Antibody substitutions against a Bdellovibrio lysozyme inhibitor domain protein

This site asks a binder to cover exposed hydrophobic side chains while satisfying the polar groups and loop backbone interspersed among them. It spans loops and strands of a C-type lysozyme inhibitor domain-containing protein from Bdellovibrio, and the binder is an antibody Fv.

Target: MKILKSIVLVALSLSAVNASAYGLECTTQSHIMDFLTLDRDGGEETITVNYLSERKERFLVIKHTHEHIVAVKGQVSESNPNKVELLLDASGNGQMALYGQTADVSCTEK

Starting design: VH: QVQLVQSGAEVKKPGSSVKVSCKASGGTIRNDLIHWVRQAPGQGLEWMGIIYALIGFTYYNQRFKGRVTITADESTSTAYMELSSLRSEDTAVYYCARSNFFATPEDGLSVWGQGTLVTVSS VL: DIVMTQTPLSLSVTPGQPASISCRSSQSLLTRLGVTRLHWYLQKPGQSPQLLIYEVSNRASGVPDRFSGSGSGTDFTLKISRVEAEDVGVYYCMQDSRFPPTFGQGTKLEIK

Backbone model:
Amino acid sequence: MKILKSIVLVALSLSAVNASAYGLECTTQSHIMDFLTLDRDGGEETITVNYLSERKERFLVIKHTHEHIVAVKGQVSESNPNKVELLLDASGNGQMALYGQTADVSCTEK
Amino acid sequence: QVQLVQSGAEVKKPGSSVKVSCKASGGTIRNDLIHWVRQAPGQGLEWMGIIYALIGFTYYNQRFKGRVTITADESTSTAYMELSSLRSEDTAVYYCARSNFFATPEDGLSVWGQGTLVTVSS
Amino acid sequence: DIVMTQTPLSLSVTPGQPASISCRSSQSLLTRLGVTRLHWYLQKPGQSPQLLIYEVSNRASGVPDRFSGSGSGTDFTLKISRVEAEDVGVYYCMQDSRFPPTFGQGTKLEIK
Repeated sequence: MKILKSIVLVALSLSAVNASAYGLECTTQSHIMDFLTLDRDGGEETITVNYLSERKERFLVIKHTHEHIVAVKGQVSESNPNKVELLLDASGNGQMALYGQTADVSCTEK
Repeated sequence: QVQLVQSGAEVKKPGSSVKVSCKASGGTIRNDLIHWVRQAPGQGLEWMGIIYALIGFTYYNQRFKGRVTITADESTSTAYMELSSLRSEDTAVYYCARSNFFATPEDGLSVWGQGTLVTVSS
Repeated sequence: DIVMTQTPLSLSVTPGQPASISCRSSQSLLTRLGVTRLHWYLQKPGQSPQLLIYEVSNRASGVPDRFSGSGSGTDFTLKISRVEAEDVGVYYCMQDSRFPPTFGQGTKLEIK
């Protein structure tokens, strides 16, 4: 019991994107975007993009594998152009796309 | 490569408003950051504000105290800057300039319009 | 607002000689990702500004390698290894690490 709890805590610290969305925070180089978060609430998983002006955009996650996350506004489809994507390695680093524009991204669990 | 083409010079009276246009040729402004920068005669550059048309994001330099309004028309690939309650101190060349949203592949104001002279005189 | 201070405000250089322009910010320009968003522009007589250097030391497309930028934190330098006649104009540093973006006062470069 306690060993499984310790293993889960270690797994969460090593694979922050694997199971839990709480505290995942991602940053990138942008003039107006500050950070984004991935959150799970009531069975619904969302990405919130936070802008430097305190404006927020909310995207519904429609795909979440251990390395690829897709969230959209509107139609539930990976071909929806109104989307944010994350393609992350086990360390939480990788690529993001927002409305089809790409950049390097770094994510941490908080 | 996107080019920015601005509207022609204007002469205005104090207390009036001016609206300068900035048209993107060879592309769209939807995913670009469009900045407005002015330069009074013999003076340096002063940043006025920015628009990201895709989400309607705007941010204005507080030095203008709400006199600046920046808008965009995506169907014509044109950004606009309107300066109200004009004073003689607003006589300047007004530039639009473009940067990438994610600062890649190049950061900074990589493309500039030709400038629009606005003269405010009584 | 971040104040950007350039020195000198005017510079007169013999052709073929080096030139150096300093830019100092009132606060660090380092962002959370370890990038410093300090850029340099040249405004030639009668022209719009043009980007020379972005993010401290990267030359923009088409900029000759005689232009170089350096610095960190609050202190930055633009160098021209051998000034040519087409280098005349006003040089501006600019930060966009924090809103609002701000420019230095400009440094006018002239040929002796």

Every structure and binding verdict here comes from computation, not experiment. Numbering is sequential along each chain. Antibody residues carry VH or VL, and unprefixed residues belong to the target.

1. VH N100->Q / VH F102->Y / VL F99->V underperforms the start in silico. Originally, VH F102 in CDR-H3 lies against a patch including target M96, L98 and A103, VL F99 meets L52, and VH N100 grazes H31. The variant cannot be placed reliably. Burying a hydroxyl or shrinking the L52 contact could be costly, but neither is isolated.

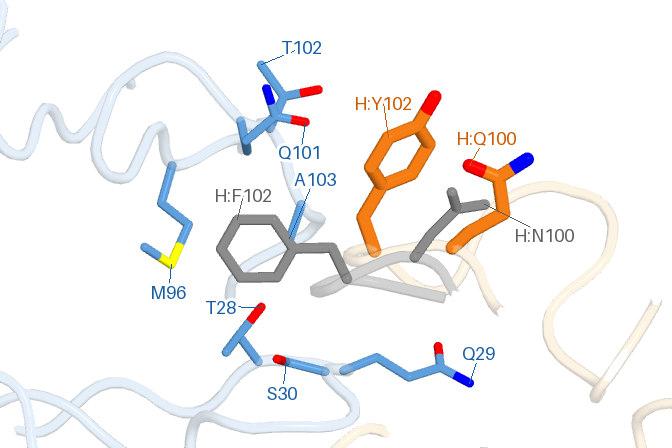
VH F102->Y / VH N100->Q near target M96, Q101 and A103, with old side chains gray, new ones orange and target residues blue. Dashes in these pictures mark polar contacts in a single prediction; the description keeps to bonds found in a majority of the models.

2. VH G56->R / VH N100->Q scores level with the start, which is retained. Before and after, these positions only brush target R55 and H31, respectively, so the longer side chains apparently find little to hold.

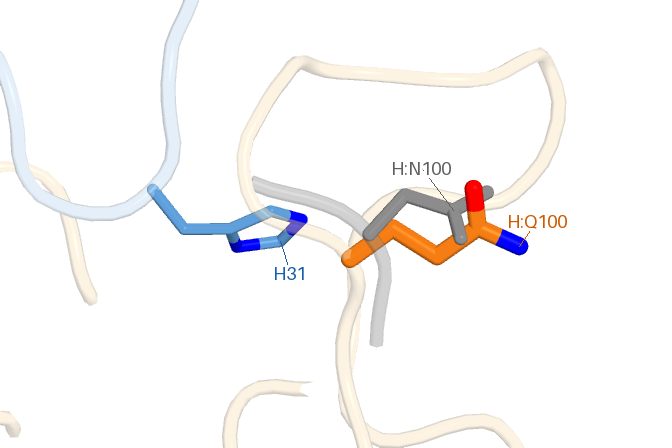
VH N100->Q beside target H31.

3. VH F57->Y / VL L33->R is far superior to the start by the score, and both substitutions carry forward. In CDR-H2, VH Y57 keeps the ring's contacts with target I32 and Y51, reaches L52 and R55, and hydrogen-bonds to the L52 backbone. VL R33 covers T27, T28 and Q29 as leucine did. A hydroxyl suits exposed backbone, and arginine may suit that polar stretch, so either could contribute.

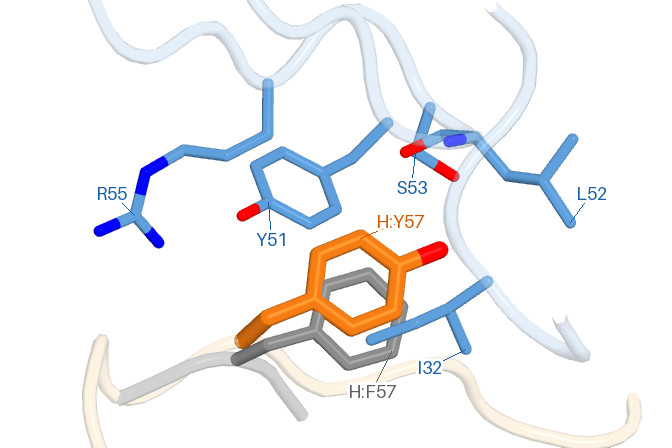
VH F57->Y among target I32, Y51, L52, S53 and R55.

4. VH F102->L / VL R33->Q heavily underperforms design 3 in silico. Leucine retains target T102 and A103 but loses the rest of the ring's patch, including M96 and L98. VL Q33 keeps its packing and adds hydrogen bonds, making the missing aromatic surface the likelier cause.

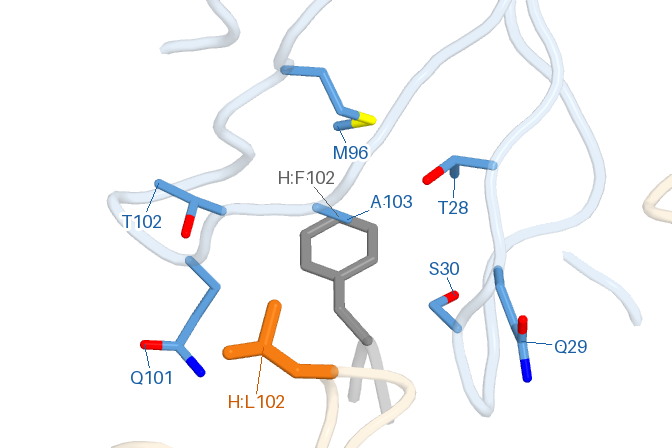
VH F102->L near target T28, M96, T102 and A103.

5. VH Y57->V alone is far inferior to design 3 by the score. Tyrosine spans target I32, Y51, L52 and R55, whereas valine makes no lasting contact. A short, branched side chain seems unable to reach this surface, forfeiting both the packing and the hydrogen bond.

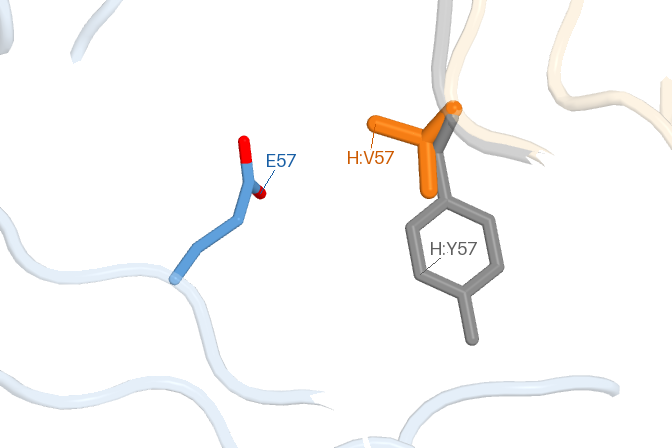
VH Y57->V near target E57, with the old binder overlaid on the new pose.

6. With VH I55->P / VH F102->Y / VL R33->L, the design underperforms design 3 by a wide computed margin. No trustworthy pose emerges. VH I55 had touched target Y51 and E57 and bonded through its backbone to R55, an arrangement proline could distort. Tyrosine at VH 102 again accompanies an uncertain pose, though never as a lone substitution.

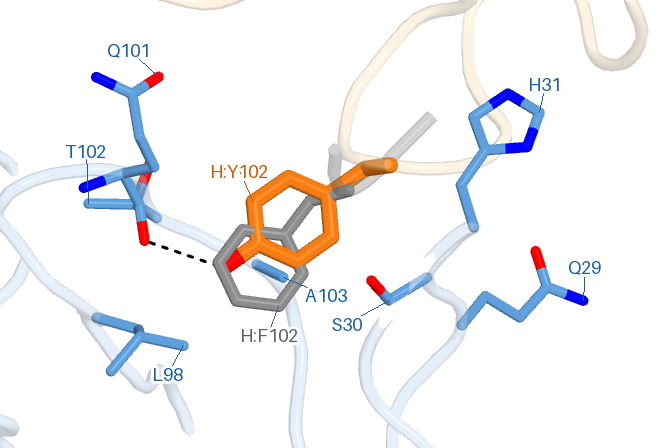
VH F102->Y near target S30, L98, Q101 and A103.

7. VH G56->D / VL T31->N / VL P101->F outperforms design 3 in silico and becomes the best design so far. Where proline made no stable contact, VL F101 in CDR-L3 rests against target H31 and L52. VH D56 still only skims R55, and VL N31 loses a faint touch on Q29. The added ring is a plausible contributor, but all three are carried forward together.

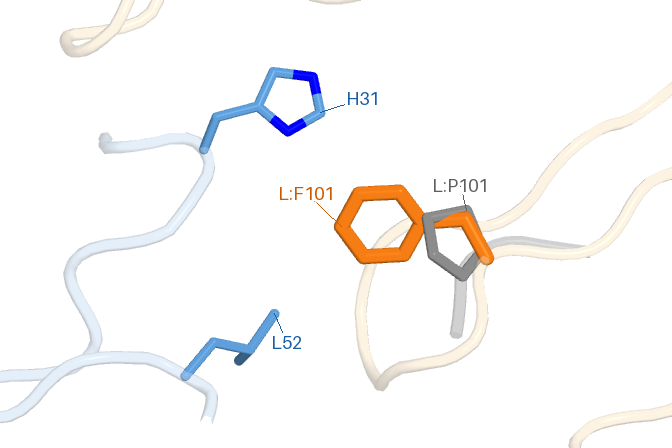
VL P101->F beside target H31 and L52, with the old binder overlaid on the new pose.

8. VH S99->D / VH G108->D leaves the score about unchanged, so design 7 stays. VH 99 trades a hydrogen bond to target H31 for packing, while VH 108 has no persistent contact either way. Extra acidic groups near this histidine bring no evident benefit.

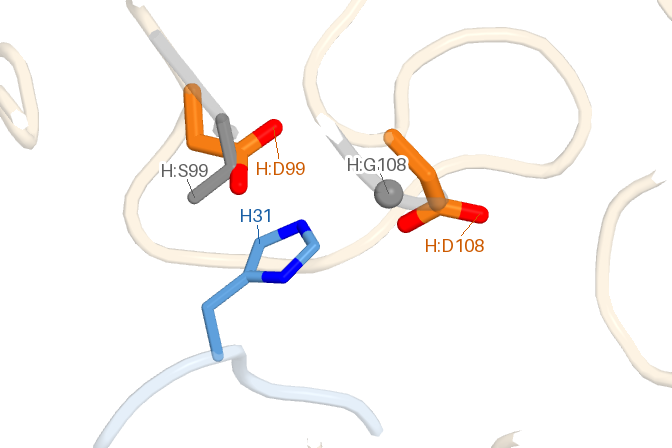
VH S99->D / VH G108->D around target H31.

9. VH L54->I / VL E55->Q ties with design 7 in silico and is not kept. Both isomers at VH 54 lean on target Y99, suggesting that this contact tolerates different branching. VL Q55 gains only a glancing approach to Q29.

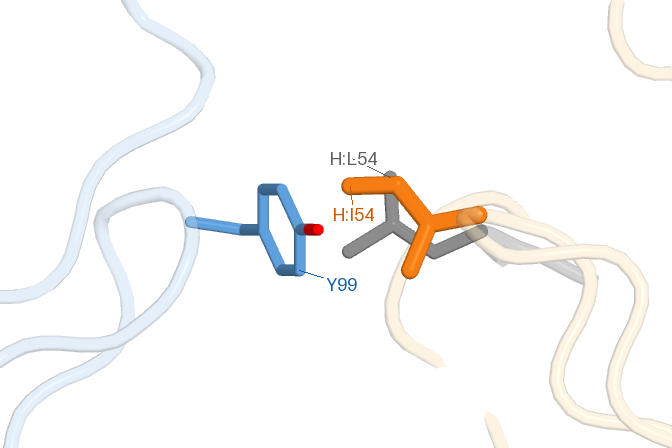
VH L54->I beside target Y99.

10. VH N100->T is superior to design 7 by the score and becomes the best design so far. A marginal contact with target H31 becomes a hydrogen bond from the antibody backbone. Elsewhere, VH N31 gains bonds to Q101 and the Y99 backbone, and VH Y52 meets Y99, although VH S99 loses its bond to H31. Branched threonine may help indirectly by shaping CDR-H3.

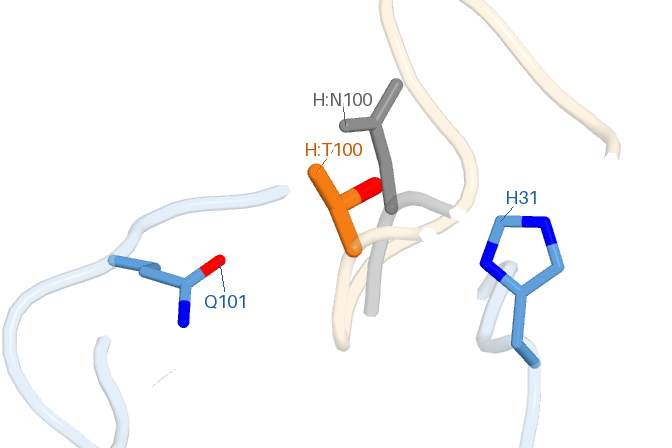
VH N100->T with target H31 and Q101.

11. In silico, VH T100->N / VH A103->I / VL R33->L underperforms design 10. The contacts gained with threonine disappear, and VL L33 keeps its packing but cannot supply arginine's hydrogen bond to the target T27 backbone. VH I103 preserves alanine's contacts with Q29, S30 and H31, so suspicion falls on the two reversions.

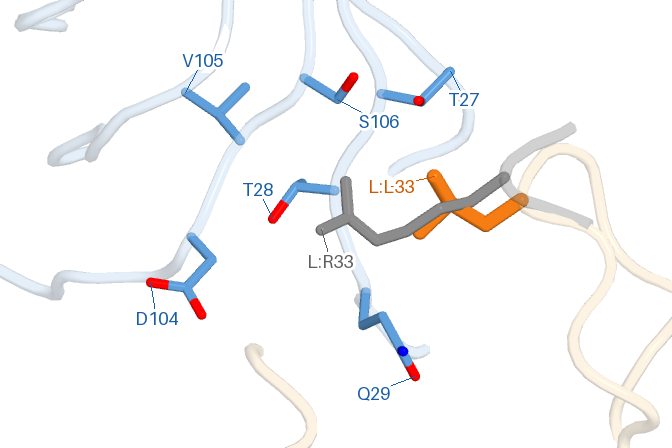
VL R33->L near target T27, T28, Q29 and S106.

12. VL S97->G is on par with design 10 by the score and is set aside. Serine and glycine both sit at the fringe of target L52, so the hydroxyl appears dispensable.

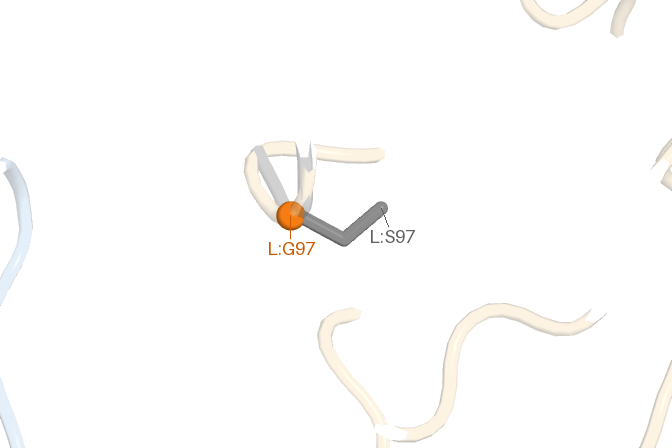
VL S97->G, with no target residue close enough to draw.

13. VL V35->N also matches design 10 in silico, without replacing it. Either side chain lies against target Q29, which suggests that this contact need not be hydrophobic.

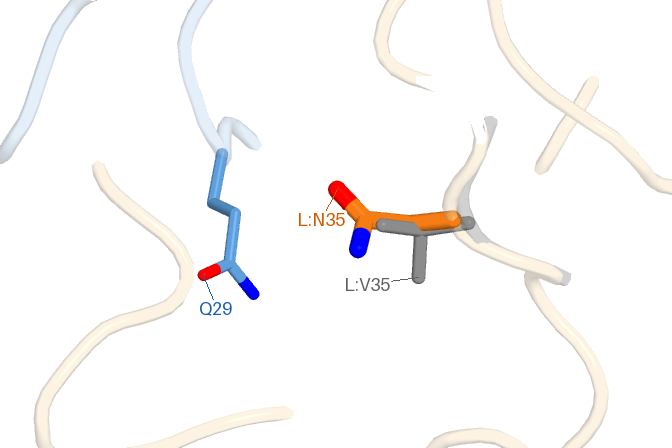
VL V35->N beside target Q29.

14. By the score, VH N31->Y / VH D107->S / VL D96->T is inferior to design 10. VH Y31 rests on target Q101, giving up asparagine's bonds to that residue and the Y99 backbone. VH S107 loses aspartate's bond to H31, while VL 96 remains peripheral. The lost polar pairings may together explain the drop.

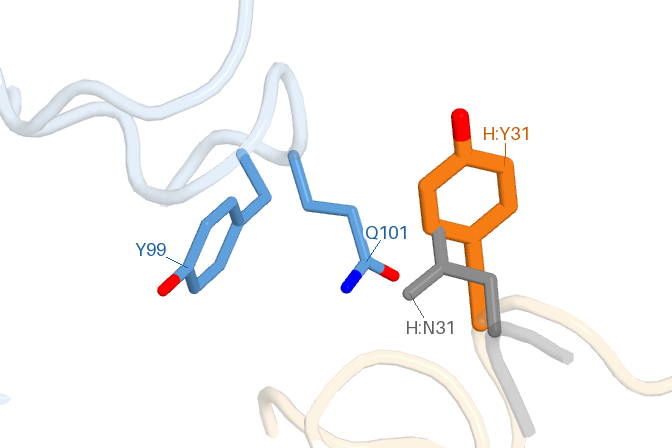
VH N31->Y beside target Y99 and Q101.

15. VH T100->L / VH A103->T scores about even with design 10, which stays. VH L100 loses the backbone bond to target H31, while VH T103 adds a bond to the Q29 backbone. The two may offset each other; in any case, that H31 bond is not indispensable.

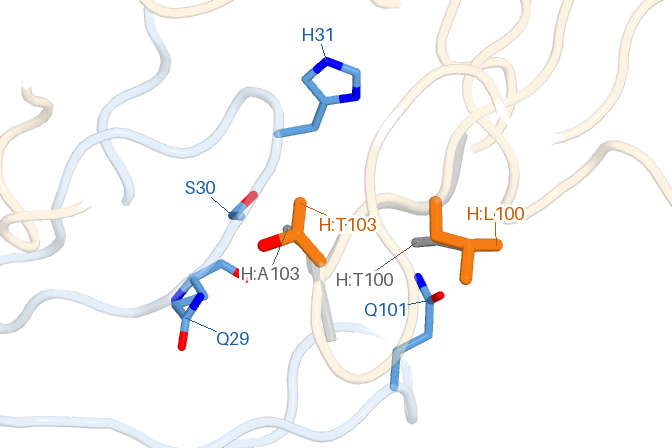
VH T100->L / VH A103->T near target Q29, S30, H31 and Q101.

16. VH D56->T / VH F101->M / VH D107->K underperforms design 10 severely in silico. Methionine keeps target I32 and M33 but loses Y51, L98, Y99 and the backbone pairing with H31. VH K107 reverses a charge and gives up another bond to H31, whereas VH T56 retains the backbone bond to R55. The two CDR-H3 substitutions are therefore the likelier causes.

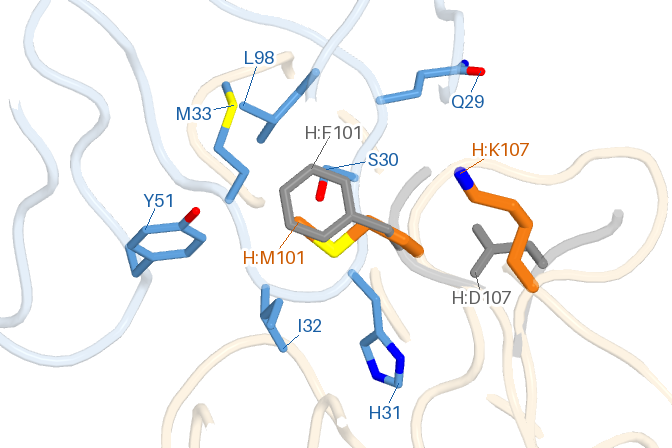
VH F101->M / VH D107->K among target H31, I32, M33, Y51 and L98.

Design 10 is the best overall, far superior to the start by the score and with a confidently predicted interface. It carries VH G56->D / VH F57->Y / VH N100->T / VL T31->N / VL L33->R / VL P101->F.

Final design: VH: QVQLVQSGAEVKKPGSSVKVSCKASGGTIRNDLIHWVRQAPGQGLEWMGIIYALIDYTYYNQRFKGRVTITADESTSTAYMELSSLRSEDTAVYYCARSTFFATPEDGLSVWGQGTLVTVSS VL: DIVMTQTPLSLSVTPGQPASISCRSSQSLLNRRGVTRLHWYLQKPGQSPQLLIYEVSNRASGVPDRFSGSGSGTDFTLKISRVEAEDVGVYYCMQDSRFPFTFGQGTKLEIK

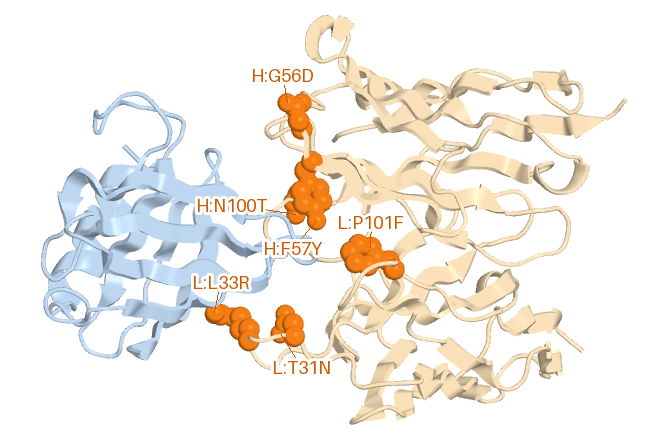
The final complex, with the target pale blue, the antibody pale orange and side chains that differ from the start as orange spheres.

For this target, the predictions favor aromatic rings on the hydrophobic patches: VH Y57 against I32 and Y51, VH F101 across I32, M33, Y51 and L98, VH F102 on the strands around M96 and A103, and VL F99 and VL F101 beside L52. Of these, only VH Y57 is tested alone.

Around the rings, they favor hydrogen-bond partners: VL R33 for the T27 backbone, VH N31 for Y99 and Q101, and VH D107 for H31, all inferred from combined substitutions. Threonine is preferred to asparagine at VH 100, where CDR-H3 runs along the target's Q29 to H31 loop.

VH 54, VL 35 and VL 97 tolerate the alternatives tried. The predictions argue most directly against shrinking VH Y57 to valine. More tentatively, they disfavor replacing either CDR-H3 phenylalanine, even with tyrosine at VH 102, putting proline at VH 55, or removing several polar partners at once.